# Single-residue changes in a nanobody against a PIN family toxin

An aspartate in a loop of the target, a toxin-antitoxin system PIN family toxin component from Cyclobacteriaceae, drew hydrogen bonds from all three binding loops (CDRs) of the starting nanobody. Helices bearing both hydrophobic and polar side chains surrounded it.

Target sequence: MKNRAFIDTNIFLDLILDRGDFGSRVQKFLESSANRQVKLFTSVSCIQTIIYVLQKSNISPKVIRETIAKINLLVHLTQTNSEDIERAIQSEFKDLEDAILYQTAISNQCAYFITRNIKDFPKNFDKISVLLPEKF

Starting nanobody: QLQLVESGGGLVQAGGSLRLSCTASGRTYTMGWFRQGPGKEREFVARINSFALITYYADSVKGRFTISRDNAKNTLYLQMNSLKSEDTAVYYCAAERYDDSSGRYVVKSWGKGTRVTVSS

Modelled complex:
């Protein structure tokens, strides 16, 4: 039984910035995941994007380091290999960045892909369940 | 209904320090301090988010004020050092949410306020 969930970049930003109602939904998702012993994953590229966004928000380097350290305690980090890129290029995704993250999640045997952008994913994503955090 | 109760206000001489507290009756996310001086509009002082504890400060208080929180106690703090007469105001605790459409934090709940008077 695979109890592994891949977390999209915006889910972390919702958490970090308390964005709208999404931040609270992410906190509840994390609590549920801990109670259900779900292993959480994200990619190094997602971490890099989080850093970029925080820098653009004029957040100090010290605070950014502390924030990334907290995220690193929550998740296992993955890397994207060239096979993931090749599959993403050949996919029917409209957004290539989403395609790459999706293929990375599959390569890391995730059963779930957690995102706010369900409608940006193509039909027939049978290999992995693409869910909003509040639907998990 | 979320309730926010401030405490710690009082009279202090210029150069002195005060620590304000705000206890929330329920779950909060981003929390902040605002103040309203005599004859002035209410203005932002500081805010802190719930997870990353990222802090933001108004330029007028940067380096002198420190916002912090204790999530286990549902309590927000403002340590005010090197106080100046222009810091005299009613200080309000606020529970905030980030609003995607405006790109700004918006206040969802206000406390009743606590008065800080800085004498020369």
């Amino acid at each position: 039984m695979k109890n592994r969930a891949f977390i999209d970049t915006n889910i972390f930003l919702d958490l970090i910035l308390d964005r709208g109602d999404f931040g609270s939904r992410v906190q509840k998702f994390l609590e549920s995941s801990a109670n259900r012993q779900v292993k959480l994953f994200t990619s190094v590229s997602c971490i890099q994007t989080i850093i970029y966004v925080l820098q653009k928000s004029n957040i100090s380097p010290k605070v950014i380091r502390e924030t990334i350290a907290k995220i690193n305690l929550l998740v296992h980090l993955t890397q994207t290999n060239s096979e993931d890129i090749e599959r993403a290029i050949q996919s029917e995704f409209k957004d290539l960045e989403d395609a790459i993250l999706y293929q990375t999640a599959i390569s890391n045997q995730c059963a779930y892909f957690i995102t706010r952008n369900i409608k940006d994913f193509p039909k027939n994503f049978d290999k992995i369940s693409v869910l909003l955090p509040e639907k998990f | 209904q979320l309730q926010l109760v401030e405490s710690g206000g009082g009279l202090v001489q210029a150069g002195g320090s005060l620590r304000l507290s705000c206890t929330a009756s329920g779950r909060t996310y981003t929390m902040g301090w605002f103040r309203q001086g005599p004859g002035k509009e209410r203005e932002f002082v500081a805010r802190i988010n719930s997870f990353a504890l990222i802090t933001y400060y108004a330029d007028s208080v940067k380096g002198r004020f420190t916002i912090s929180r204790d999530n286990a106690k549902n309590t927000l703090y403002l340590q005010m050092n090197s106080l100046k007469s222009e810091d005299t105001a009613v200080y309000y605790c606020a529970a905030e949410r980030y609003d995607d459409s405006s790109g700004r934090y918006v206040v969802k709940s206000w406390g009743k306020g606590t008065r800080v008077t800085v004498s020369s």

All structures and changes in binding were computed by a predictive model, and none was measured experimentally. Residues are numbered sequentially along each chain, without an antibody numbering scheme.

The aspartate, target Asp18, was held by binder Thr30, Ser50 and the backbone of Tyr98. Each design was compared with the incumbent, the best design up to that point, beginning with the starting nanobody.

## 1. Tyr56→Phe

Binder Tyr56, at the end of CDR2, grazed target Leu17 and Ile59. Changing it to phenylalanine reduced predicted binding. The model could not place the variant reliably, and the weak original contacts did not explain why losing the hydroxyl mattered.

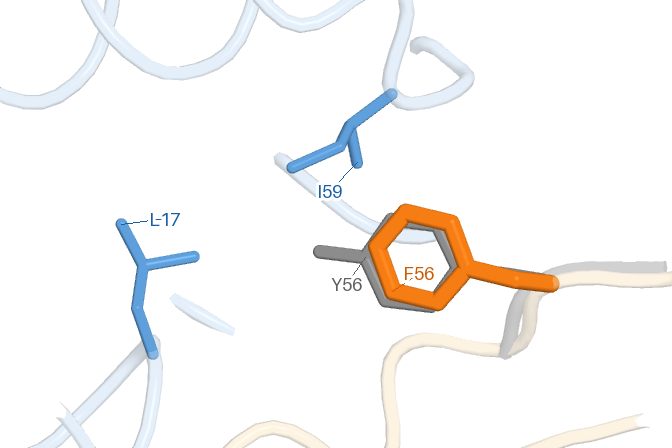
Tyr56→Phe beside target Leu17 and Ile59, with the old side chain gray, the new one orange and target residues blue. These views use one predicted model apiece and draw its polar contacts as dashes; the discussion ignores those that don't recur across predictions.

## 2. Ile54→Val

Valine shortened binder Ile54, a CDR2 residue resting against target Ile59 and Val63. Predicted affinity fell. No dependable pose emerged, but removing a carbon may have loosened the fit against this hydrophobic patch.

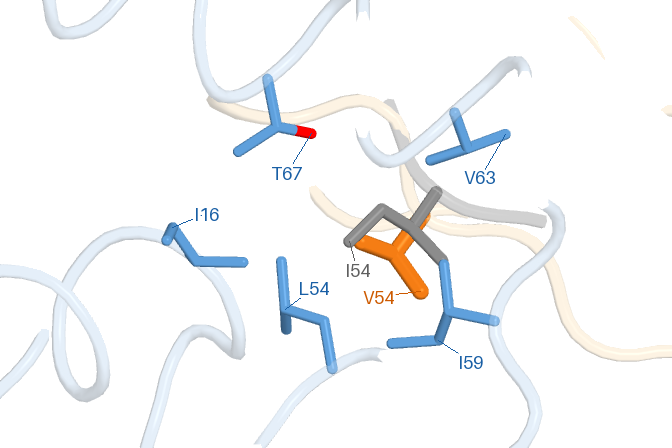
Ile54→Val near target Ile16, Ile59 and Val63.

## 3. Ala52→Asp

Binder Ala52 lay against target Thr67 and hydrogen-bonded through its backbone to target Lys70. With aspartate there, the design was less likely to bind, by the model. Its placement was uncertain. The cost of partly burying a carboxylate may have outweighed any attraction to the lysine.

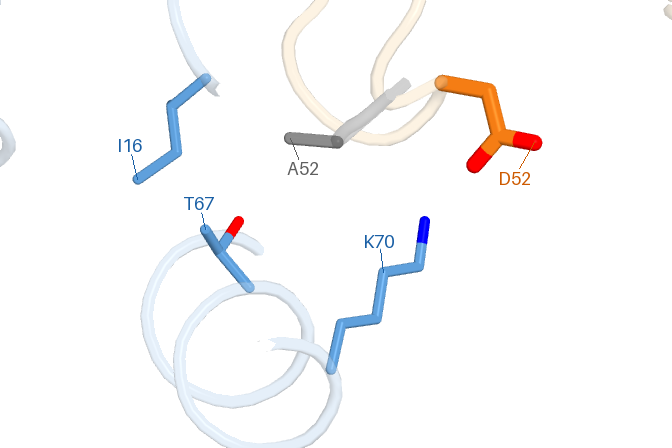
Ala52→Asp laid onto the earlier pose, with target Ile16, Thr67 and Lys70.

## 4. Ile54→Leu

Binder Ile54, still against target Ile59 and Val63, was exchanged for its isomer leucine. Predicted affinity was lower, and the starting nanobody remained the incumbent. The new contacts could not be assigned confidently. Since the two residues are similarly hydrophobic, side-chain shape probably mattered in this pose.

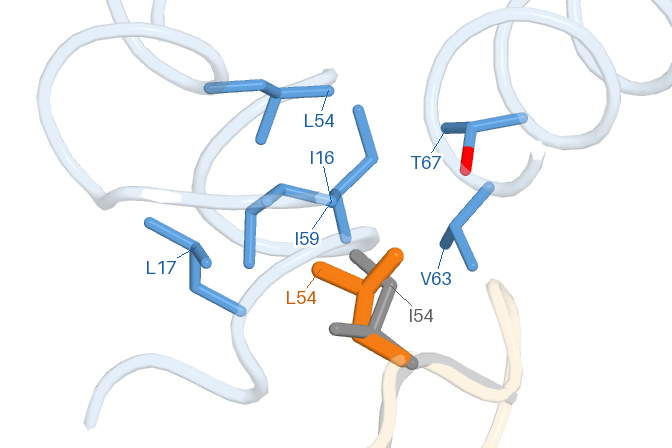
Ile54→Leu among target Ile16, Leu17, Ile59 and Val63.

## 5. Asp100→Glu

In CDR3, binder Asp100, which only just reached target Arg19, was lengthened to glutamate. Predicted binding improved, and this design became the incumbent. Glu100 lay along target Arg19 and formed salt bridges with both it and target Arg116. The extra methylene apparently brought the charge within range of the arginines, outweighing repulsion from nearby target Asp14.

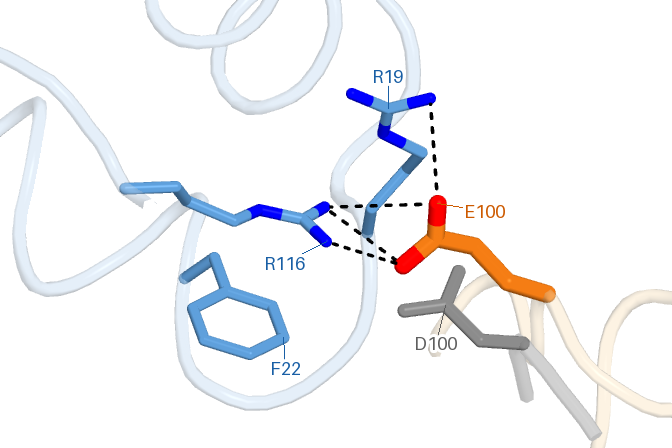
Asp100→Glu with target Arg19, Phe22 and Arg116.

## 6. Phe51→Leu

Binder Phe51 in CDR2 nestled among target Leu15, Ile16, Lys70 and Leu74, its backbone hydrogen-bonded to the lysine. On changing it to leucine, predicted affinity fell sharply. The model settled on no clear arrangement. A smaller aliphatic group probably could not cover the surface that the ring had spanned.

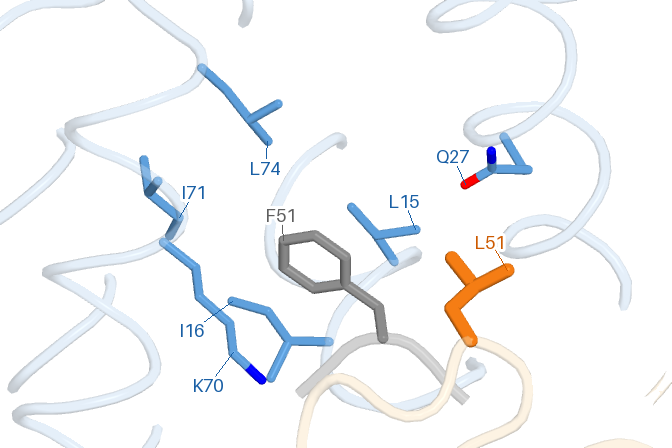
Phe51→Leu among target Leu15, Ile16, Lys70 and Leu74.

## 7. Glu100→Ala

Alanine replaced binder Glu100, the partner of target Arg19 and Arg116. Predicted binding was greatly reduced. Although the pose was uncertain, alanine cannot form salt bridges, so the result supported the idea that those bridges had produced the earlier gain.

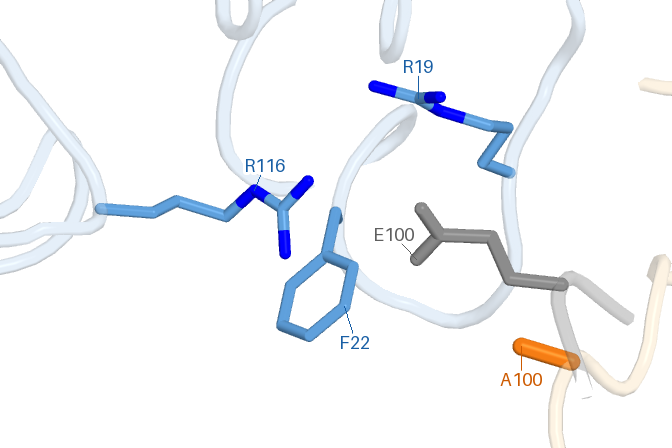
Glu100→Ala near target Arg19, Phe22 and Arg116.

## 8. Ser50→Trp

Binder Ser50, hydrogen-bonded to target Asp18 and Gln27, was changed to tryptophan. The model rated this design less likely to bind. The nanobody adopted a different pose, with Trp50 against target Leu73 and Leu74. The indole was probably too bulky for the polar space beside the aspartate.

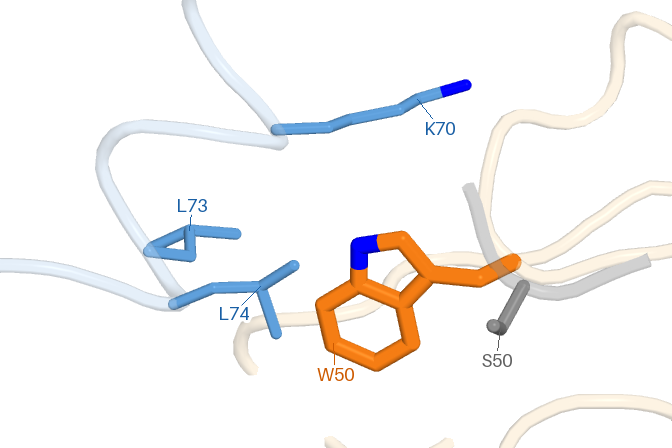
Ser50→Trp with target Lys70, Leu73 and Leu74, the old binder laid onto the new pose.

## 9. Asn49→Phe

Phenylalanine replaced binder Asn49, a CDR2 residue in marginal contact with target Ile16, Leu17 and Asp18. Predicted affinity fell. The ring met target Leu17, but binder Tyr29, Ile54 and Arg97 lost their packing against target Asp18, Val63 and Gly20, respectively. Its bulk may have pried neighboring parts of the interface apart.

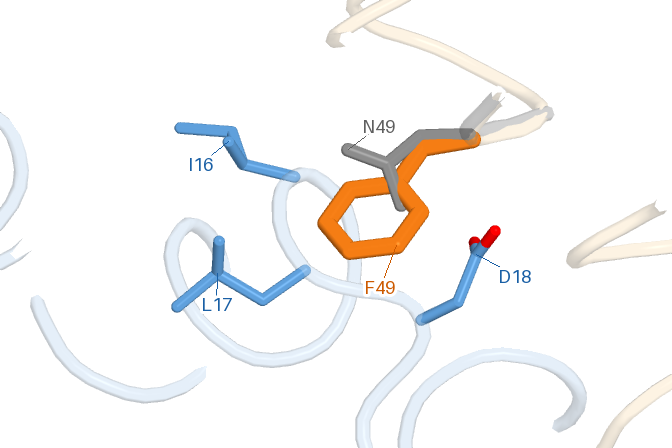
Asn49→Phe beside target Ile16, Leu17 and Asp18.

## 10. Gly103→Phe

Binder Gly103 in CDR3 had no consistent contact with the target. With phenylalanine in its place, predicted affinity rose, and the change joined Glu100 in the incumbent.

The ring rested on target Val53 and Lys56, and the pose shifted. Binder Tyr29 gained a hydrogen bond to target Asp21 while leaving target Ser24 and Gln27. Binder Asn49 and Phe51 met target Asp18 and Gly23, respectively, and binder Arg27 lost its salt bridge to target Glu31. Covering the valine and the lysine's hydrocarbon stem plausibly drove the gain, though the rearrangement may have contributed.

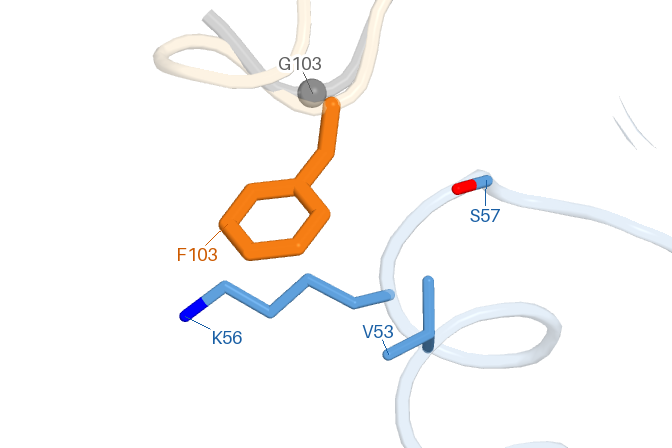
Gly103→Phe with target Val53, Lys56 and Ser57, the old binder laid onto the new pose.

## 11. Ile54→Tyr

In the shifted pose, binder Ile54 leaned on target Ile16. Changing it to tyrosine left predicted binding essentially unchanged, and the incumbent kept isoleucine. Tyr54 touched target Val63 instead, perhaps trading one hydrophobic contact for a comparable one.

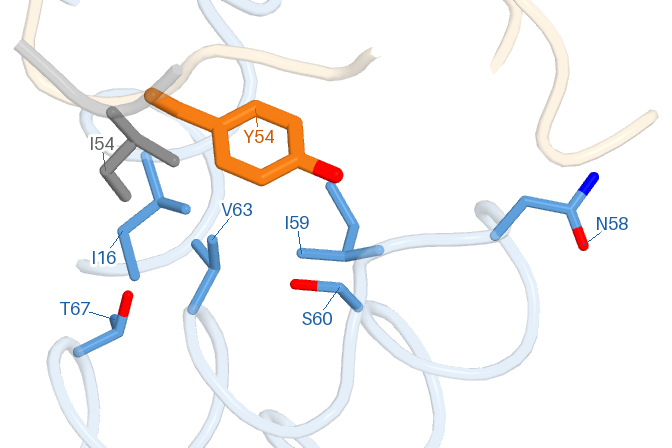
Ile54→Tyr near target Ile16, Ile59 and Val63.

## 12. Phe103→Leu

Leucine replaced binder Phe103, which covered target Val53 and Lys56. Predicted affinity was much lower. Leu103 found no lasting partner, and the pose shifted, undoing the contacts that binder Tyr29, Asn49 and Phe51 had gained in design 10. Hydrophobicity alone seemed insufficient without the ring's reach and flat face.

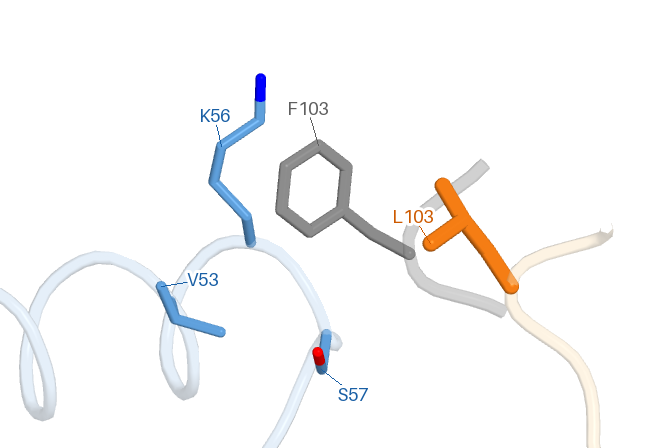
Phe103→Leu beside target Val53, Lys56 and Ser57.

## 13. Thr55→Ile

Binder Thr55, at the edge of the interface and brushing target Val63, became isoleucine. Predicted affinity stayed about the same, and the change was not retained. Ile55 was just as peripheral, which probably limited its effect. Elsewhere, binder Arg97 lost its salt bridge to target Asp21 at little apparent cost.

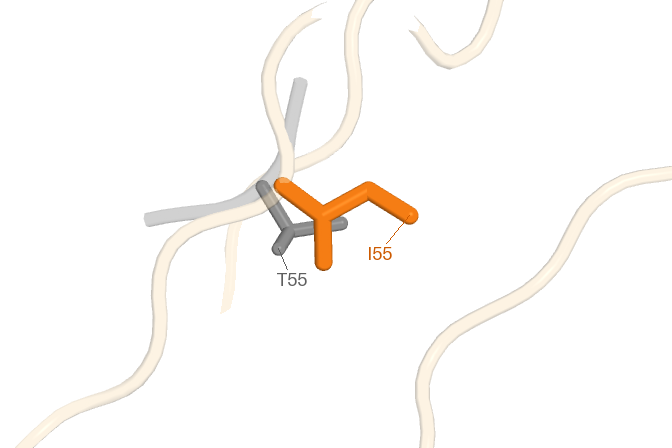
Thr55→Ile, with no target residue close enough to be drawn.

## 14. Glu100→Tyr

Binder Glu100, bridging target Arg19 and Arg116, was changed to tyrosine. By the model, this design was far less likely to bind. It yielded no trustworthy pose. Aromatic rings can stack with arginine, but the results with aspartate, alanine and tyrosine together suggested a need for both negative charge and length.

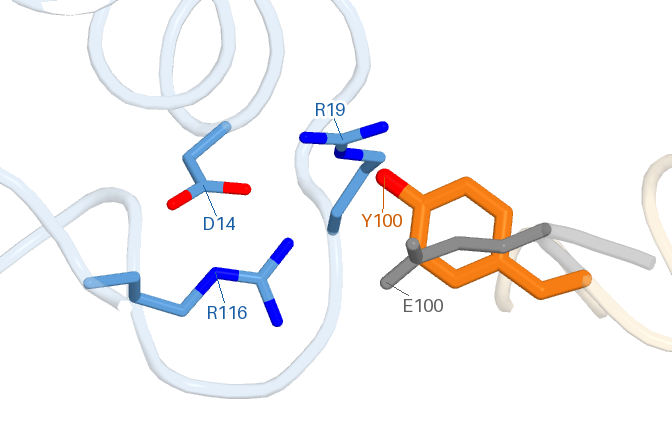
Glu100→Tyr laid onto the earlier pose, with target Asp14, Arg19 and Arg116.

## 15. Tyr98→Phe

Binder Tyr98 in CDR3 lay against target Leu17 and Arg19 and hydrogen-bonded to target Ser57. Changing it to phenylalanine strongly reduced predicted binding. The ring kept its packing partners and the backbone bonded to target Asp18 and Gly20, but the link to the serine was gone. The pose shifted, with the same losses at binder Tyr29, Asn49 and Phe51 as in design 12, suggesting that the hydroxyl had helped hold the incumbent's orientation.

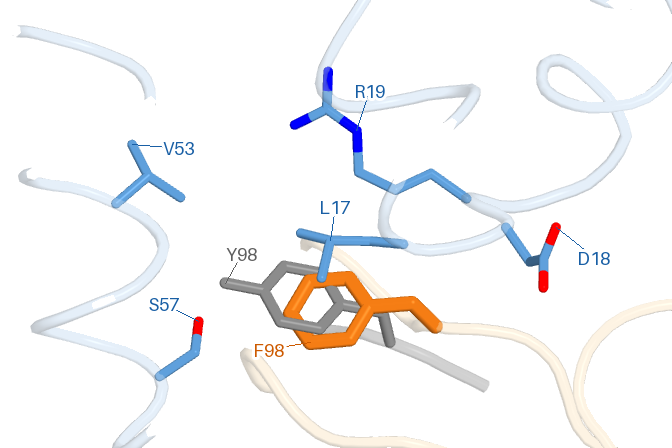
Tyr98→Phe among target Leu17, Asp18, Arg19 and Ser57.

## 16. Asn49→Thr

Threonine replaced binder Asn49, which by then hydrogen-bonded to the backbone of target Ile16 and pressed against target Asp18. Predicted affinity rose, making this design the incumbent. Thr49 only skimmed those residues, but binder Thr30 regained a backbone hydrogen bond to target Asp18, and binder Ala52 and Ile54 closed onto target Ile16 and Val63, respectively. The shorter side chain may have let its neighbors seat more closely.

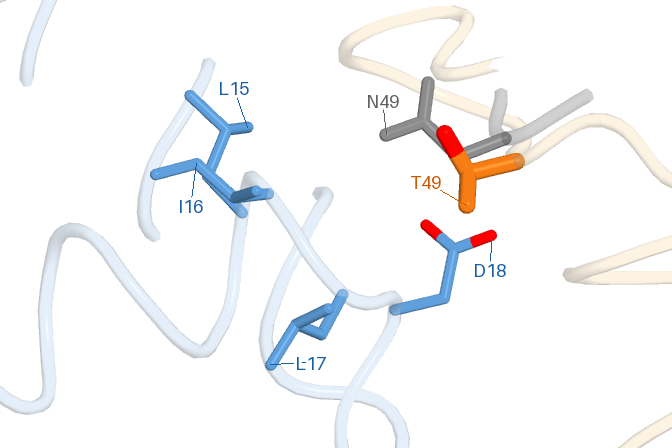
Asn49→Thr beside target Leu15, Ile16, Leu17 and Asp18.

## The final design

The best design carried Asn49→Thr + Asp100→Glu + Gly103→Phe. Its predicted binding was greatly improved over the start, and its interface was modelled with confidence.

Final nanobody: QLQLVESGGGLVQAGGSLRLSCTASGRTYTMGWFRQGPGKEREFVARITSFALITYYADSVKGRFTISRDNAKNTLYLQMNSLKSEDTAVYYCAAERYDESSFRYVVKSWGKGTRVTVSS

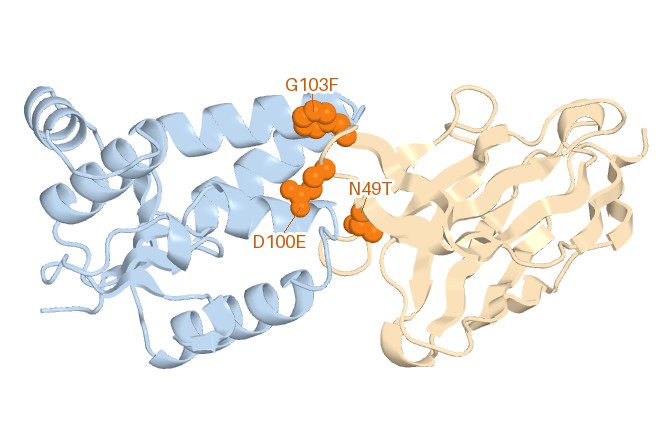
The final complex, with the target pale blue, the binder pale orange and the side chains that differ from the start as orange spheres.

## What the target wants from a binder

The predictions favored a polar center, with small hydrogen-bonding residues at binder positions 30 and 50 holding target Asp18 and a compact threonine at position 49. In CDR3 they favored glutamate at 100 to reach target Arg19 and Arg116, tyrosine at 98 to bond with target Ser57, and phenylalanine at 103 to cover target Val53 and Lys56.

CDR2 supplied further packing. Binder Phe51 finished against target Leu15, Gly23, Ser24 and Gln27, and binder Ile54 against target Ile16, Ile59 and Val63. Tyrosine was tolerated at 54 in the shifted pose, whereas valine and leucine were disfavored in the starting one.

The predictions argued against bulky aromatics at binder positions 49 and 50, aspartate at 52, uncharged residues at 100, leucine in place of the rings at 51 and 103, and removing the hydroxyl from Tyr56 or Tyr98.